Q: The target is a diguanylate cyclase from Thiodiazotropha, possibly just one domain of it: MEQAIHQANRTNTAFTLIIMDVDHFKKINDELGHEIGDQVLMQLGIFLKGFLRSSDKIFRIGGEEFLILLYNTDEASSIDIAEEIRKGIEDLSLIPDRTVTVSIGVAGLSSVRDWKQWMNVCDKSLYEAKNLGRNRVVACEG
The starting binder is this nanobody, numbered sequentially along its chain: QVQLVETGGGLVQPGGSLRLSCTASGFTSDIRFATWYRQAPGKQRELVAVIIYKGGSTNYTDSVRGRFTISRDNTKNMVYLQMNSLKPEDTAVYYCNVSKSKSWGQGTQVTVSS

Here is the predicted structure of the unmutated complex.
């Protein structure tokens, strides 16, 4: 992550951070078991990588959170990508007779100075997505 | 309502190849992605491959990476799965799906046995 900040400063390259969380994941585990919950996360990882280029990075953090770093992609384009991901996950059939959704926070690098601030801004956007009713993308200028 | 028909399965020896086809019909809006899943007897259905229509990006589960290729034909509303270097562990019923589909086809059986 710090390499992205260094590269942006050196080359004026746009980077955007996306944090997403699986909506109601505890309920999935509680009702269907951890084995099914783990399969949901694994299949989401496969699906998410389909949206990403080789230069983009994806990490799973915590139990049900994914962190995505978009290389050379401004916040506006990243919002479009995040919305396609959100819609795609809603349209997936990961669990029979149940729709799985995600909440997504998006933050461009342009107004932040370090990795911790960048994470905090993006996490606030994710928190807002959850507070507004989940299954949505929230972005902030950082 | 979207209707899905999978074809191309069969019995094949280890190391062999098969090409699965999926015809998707009945949709009235843009398909944004297509997927192939498989389900072996007694196991949960697993996602095998995905293609994102915008940009054409693909990804695969690790056990098939380098051996399977998902593709599509925009002019025919067809989705394909080319399966090379088949192994006994690839034996399963294979299902396609597309964005917004709430239903499944019958699937196509692939059996890899010597």
């Amino acid at each position: 992550m710090e390499q992205a900040i260094h590269q942006a400063n050196r080359t004026n390259t746009a980077f955007t951070l996306i944090i997403m969380d699986v909506d109601h994941f505890k309920k999935i585990n509680d009702e269907l078991g951890h084995e099914i919950g783990d399969q949901v996360l694994m299949q989401l990882g496969i699906f998410l990588k389909g949206f990403l280029r080789s230069s983009d990075k994806i990490f799973r953090i915590g139990g049900e959170e994914f962190l995505i770093l978009l290389y050379n992609t401004d916040e506006a384009s990243s919002i479009d990508i995040a919305e396609e991901i959100r819609k795609g996950i809603e349209d997936l059939s990961l669990i029979p007779d149940r729709t799985v959704t995600v909440s997504i926070g998006v933050a461009g690098l342009s107004s932040v100075r370090d990795w911790k601030q960048w994470m905090n801004v993006c996490d606030k956007s994710l928190y807002e997505a959850k507070n507004l009713g989940r299954n949505r993308v929230v972005a902030c200028e950082g | 309502q979207v209707q899905l028909v999978e074809t191309g399965g069969g019995l094949v020896q280890p190391g062999g190849s098969l090409r699965l086809s999926c015809t998707a019909s009945g949709f009235t809006s843009d398909i944004r992605f297509a997927t192939w899943y498989r389900q072996a007897p007694g196991k949960q259905r697993e996602l095998v491959a995905v293609i994102i229509y915008k940009g054409g990006s693909t990804n695969y589960t690790d056990s098939v990476r380098g051996r399977f290729t998902i593709s599509r034909d925009n002019t025919k509303n067809m989705v394909y799965l080319q399966m090379n270097s088949l192994k006994p562990e690839d034996t399963a019923v294979y299902y396609c799906n597309v964005s917004k589909s709430k239903s499944w086809g019958q699937g196509t059986q692939v059996t890899v046995s010597s």

A: All structures and binding outcomes here are computed predictions, not assay results.

Q: The first trial is I52F in the binder's CDR2, where isoleucine packs against the target's G50 and F51. What happens?

A: Predicted affinity is higher, so this design becomes the template, the best so far and the basis for further edits. F52 keeps both contacts and also reaches the target's F47, which binder V50 stops touching. A flat ring probably covers this patch of aromatic residues and glycine more fully.

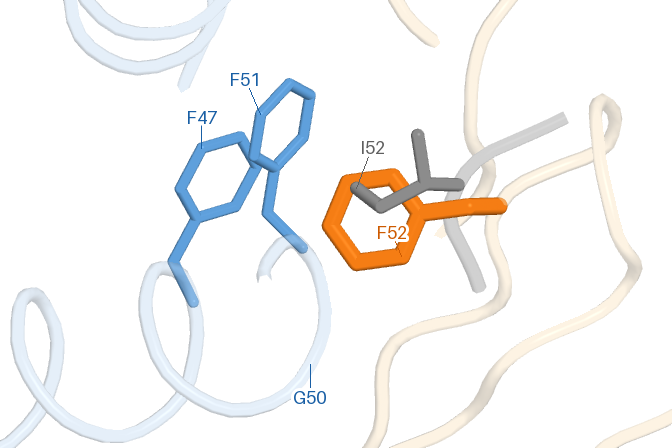
I52F beside target F47, G50 and F51, with the old side chain gray, the new one orange and target residues blue. Only one of the repeated predictions is pictured each time, with dashes for its possible hydrogen bonds; the text counts only contacts that most of the models share.

Q: What about K100L in CDR3? The lysine only grazes the target's D91.

A: Predicted affinity is much lower, and the template keeps lysine. Leucine grazes D91 too, so the contacts don't explain the drop. Losing a positive charge near an acidic residue may contribute.

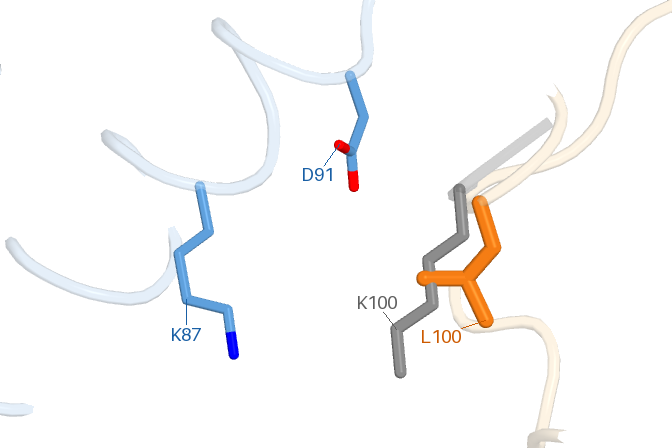
K100L with target K87 and D91.

Q: N97, also in CDR3, makes only faint contact with the target's S93. How does N97Q fare?

A: It gives higher predicted affinity and joins the template. Q97 forms a hydrogen bond with S93. Glutamine carries the same amide on a side chain one carbon longer, which seems to supply the necessary reach.

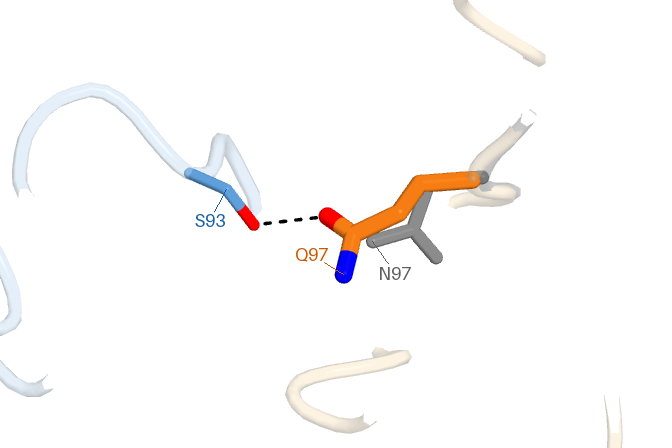
N97Q with target S93.

Q: In CDR1, F33 rests against the target's F47, G88, D91 and L92. What does F33W do?

A: Predicted affinity is far lower, so F33 stays. Tryptophan still touches F47, D91 and L92 but loses G88. A glycine in a helix lets a ring lie close to the backbone, and the larger indole may be unable to settle in the same way.

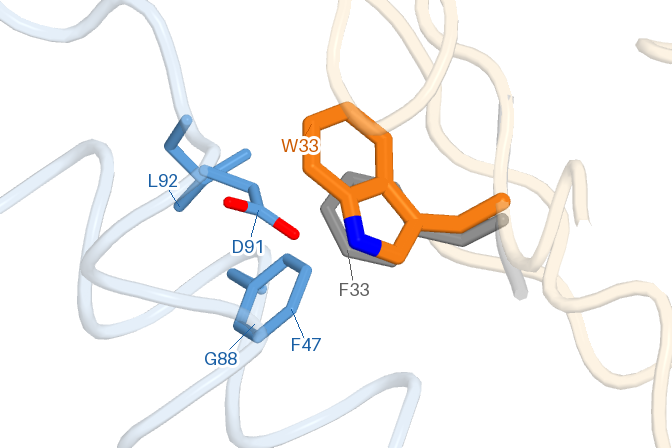
F33W among target F47, G88, D91 and L92.

Q: N59 in CDR2 hydrogen-bonds to the backbone of the target's I46 and packs against I46 and G50. And with N59H?

A: That edit lowers predicted affinity and is dropped. Histidine lies against K49 and G50 but lacks the bond to I46, and binder S57 loses its own bond to the G50 backbone. The ring probably cannot place a polar atom where the small amide does.

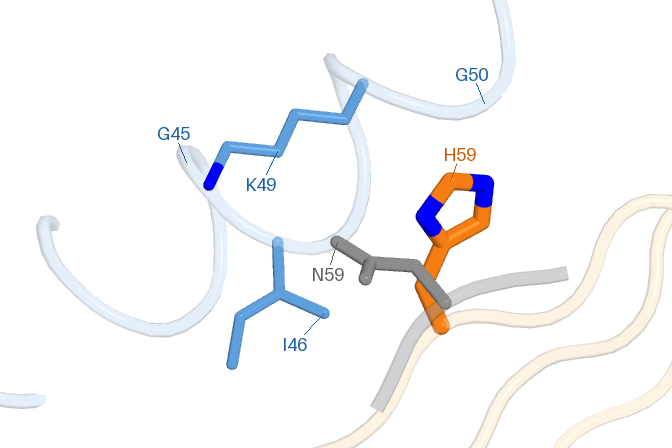
N59H beside target G45, I46, K49 and G50.

Q: What does F33P do at the position contacting the target's F47, G88, D91 and L92?

A: Predicted affinity is much lower, and the template is unchanged. The variant has no reliable modelled placement on the target, so its contacts cannot be read. Proline removes the aromatic ring and restricts the backbone, and either could be responsible.

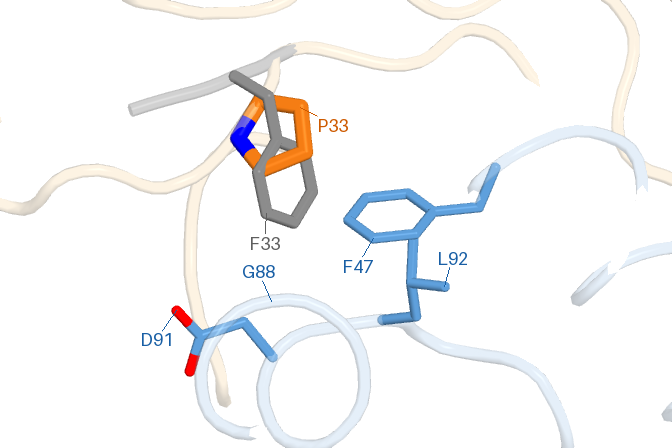
F33P, overlaid on the template's pose, with target F47, G88, D91 and L92.

Q: S57 in CDR2 forms a hydrogen bond with the backbone of the target's G50. How does S57L compare?

A: Far lower predicted affinity means the serine is kept. Leucine merely brushes G50 and F51, and it has no hydroxyl to make the bond. The edit appears to give up a specific polar contact for very little packing.

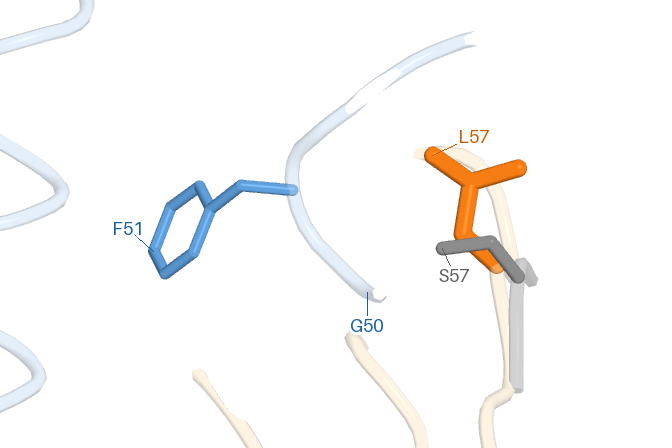
S57L near target G50 and F51.

Q: N59E replaces the asparagine that bonds to the target's I46 backbone and touches I46 and G50. What follows?

A: Predicted affinity is essentially unchanged, and the template retains N59. Glutamate loses the backbone bond but packs against I46, K49 and G50 and forms a salt bridge with K49. Binder R65 also ends up near K49, an unfavorable pairing of positive charges. The gains and losses plausibly cancel.

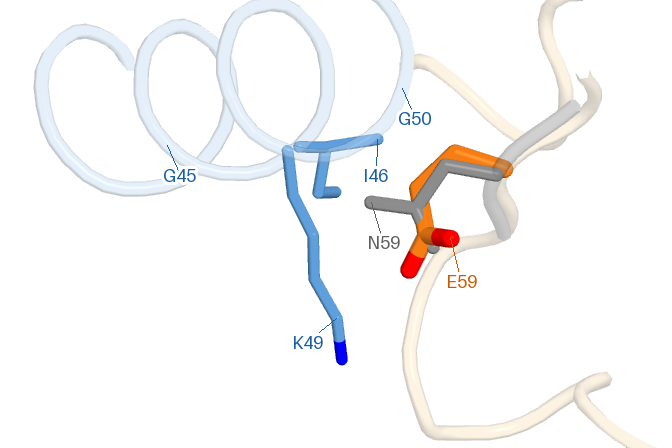
N59E beside target G45, I46, K49 and G50.

Q: G55 in CDR2 has no consistent contact with the target. What comes of G55R?

A: Predicted affinity is higher, and the template now carries R55 along with F52 and Q97. The arginine hydrogen-bonds to the backbone of the target's G50, F51 and L52 and packs against its R53. A helix gives way to a loop here, and such places often expose carbonyl oxygens. Arginine's length and multiple donors probably suit them well, despite the positive neighbor.

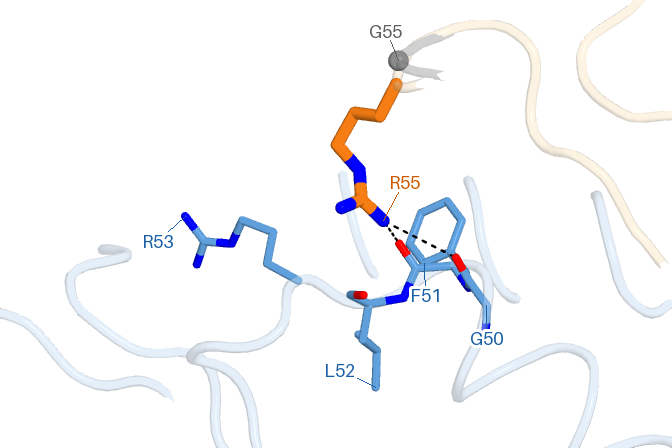
G55R with target G50, F51, L52 and R53.

Q: In this template, N59 touches the target's I46 and bonds to its backbone. What is the effect of N59L?

A: Predicted affinity is much lower, so leucine is not adopted. It packs more widely, against I46, F47, K49 and G50, but cannot make the hydrogen bond. Binder R55 also loses its bonds to the target's F51 and L52, and binder L47 loses contact with I46. The extra nonpolar contact seemingly comes at the expense of neighboring interactions.

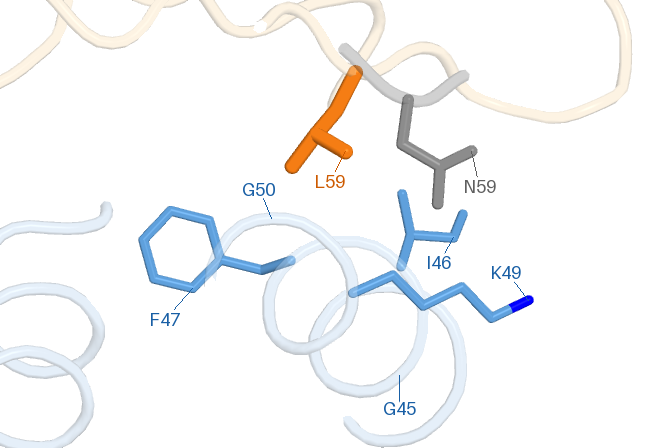
N59L among target G45, I46, F47, K49 and G50.

Q: And N59W, replacing that same contact with the target's I46?

A: Here predicted affinity is far lower, and N59 remains. No dependable binding arrangement emerges, so the cause is uncertain. Tryptophan may simply be too large for a position so close to the target's helix.

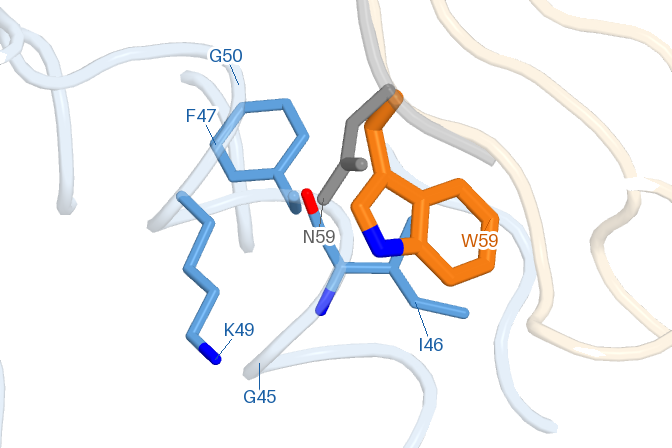
N59W, overlaid on the template's pose, with target G45, I46, F47, K49 and G50.

Q: F52 sits against the target's F47, G50 and F51. With Q97 and R55 present, what does F52I do?

A: Restoring isoleucine gives lower predicted affinity, so phenylalanine stays. Isoleucine touches the same residues, but binder Y37 loses its contacts with the target's S93. Binder R55 loses its bond to the target's L52 and sits near the like charge of R53. A new salt bridge from binder K54 to target E84 evidently doesn't compensate. The ring may help seat the wider interface, as Y37 also gains its S93 contact in the first trial.

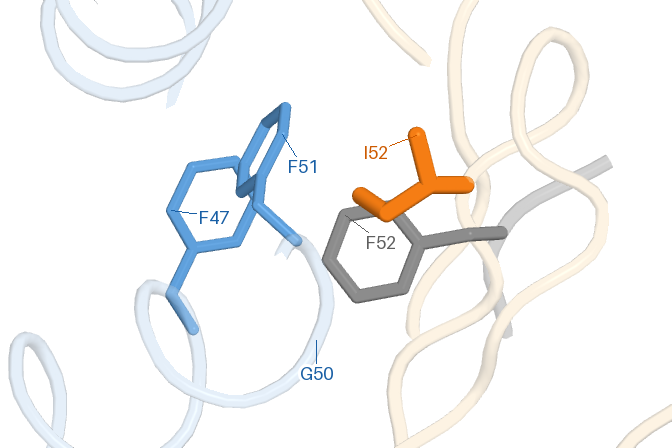
F52I beside target F47, G50 and F51.

Q: How about F52W, on the same target patch of F47, G50 and F51?

A: The result is much lower predicted affinity, and the edit is discarded. Tryptophan keeps those contacts and adds a hydrogen bond to the F47 backbone. However, binder R55 again loses its bond to the target's L52 and meets the charge of R53, while binder K100 loses a backbone bond to D91. The bulkier ring probably shifts the binder out of its close fit.

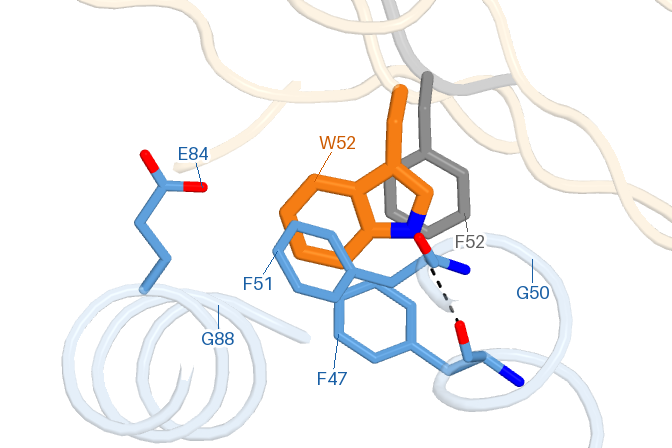
F52W with target F47, G50, F51, E84 and G88.

Q: N59 still bonds to and packs against the target's I46. How does N59H do in the template containing R55?

A: Predicted affinity is lower, as before, and asparagine is retained. Histidine touches I46, K49 and G50 without making the backbone bond. No other contacts change this time, which strengthens the inference that this bond matters. Of the replacements tried, only glutamate, with its salt bridge, seems to make up for the loss.

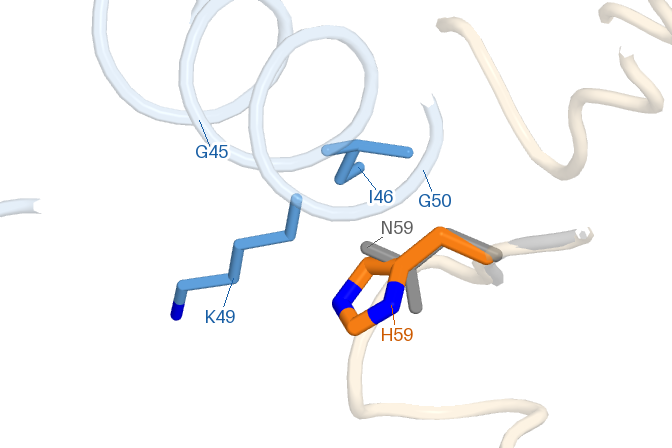
N59H in the R55 template, beside target G45, I46, K49 and G50.

Q: F52Y adds a hydroxyl to the ring lying against the target's F47, G50 and F51. What is the outcome?

A: Predicted affinity is far lower, leaving the template as it is. Like tryptophan, tyrosine keeps the packing and bonds to the F47 backbone, while binder R55 loses its bond to the target's L52. That alone hardly explains the size of the drop, since isoleucine loses the same bond at less cost. There may be too little room for anything larger than phenylalanine.

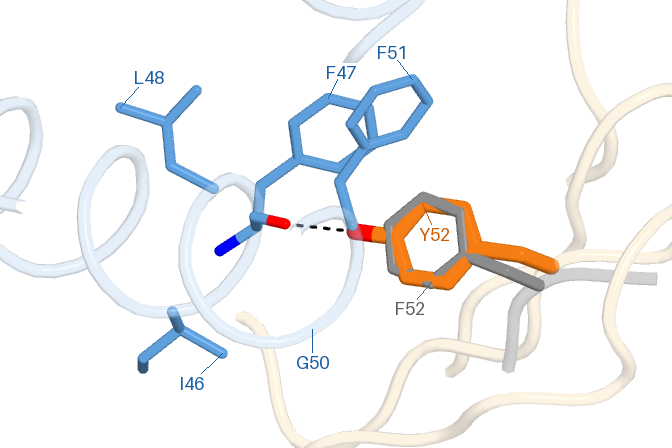
F52Y with target I46, F47, L48, G50 and F51.

Q: Which design is best overall?

A: The one carrying I52F+G55R+N97Q. Its predicted affinity is much higher than the starting nanobody's, and its interface is modelled with confidence. Its sequence is: QVQLVETGGGLVQPGGSLRLSCTASGFTSDIRFATWYRQAPGKQRELVAVIFYKRGSTNYTDSVRGRFTISRDNTKNMVYLQMNSLKPEDTAVYYCQVSKSKSWGQGTQVTVSS

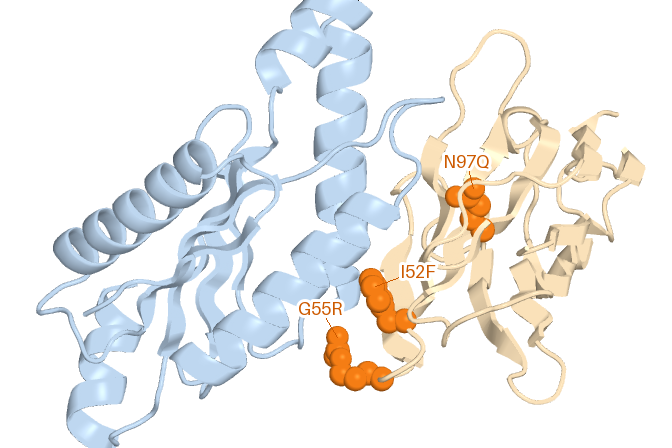
The whole final complex, with the target pale blue, the binder pale orange and the side chains changed from the start as orange spheres.

Q: What does this target want from a binder?

A: The predictions favor phenylalanine at binder positions 33 and 52. Both rings touch the target's F47, with F33 also covering G88, D91 and L92, and F52 covering G50 and F51.

Around that core, they favor polar side chains that reach the target's backbone: N59 for I46, S57 for G50, and R55 for G50 through L52. Glutamate is tolerated at binder position 59. In CDR3, they favor glutamine at 97 to reach the target's S93, and lysine over leucine at 100, near D91.

Other modelled contacts are untested by edits. Binder Y37 and W104 meet the target's S93, binder K102 bonds to the backbone of E90 through L92, and framework Q44, R45 and L47 lie along the target helix bearing I36, Q39 and Q43.

The predictions argue against enlarging either phenylalanine, and against proline at binder position 33, isoleucine at 52, leucine at 57 or 59, and histidine or tryptophan at 59. An added contact appears to help only when it outweighs the packing and hydrogen bonds it displaces.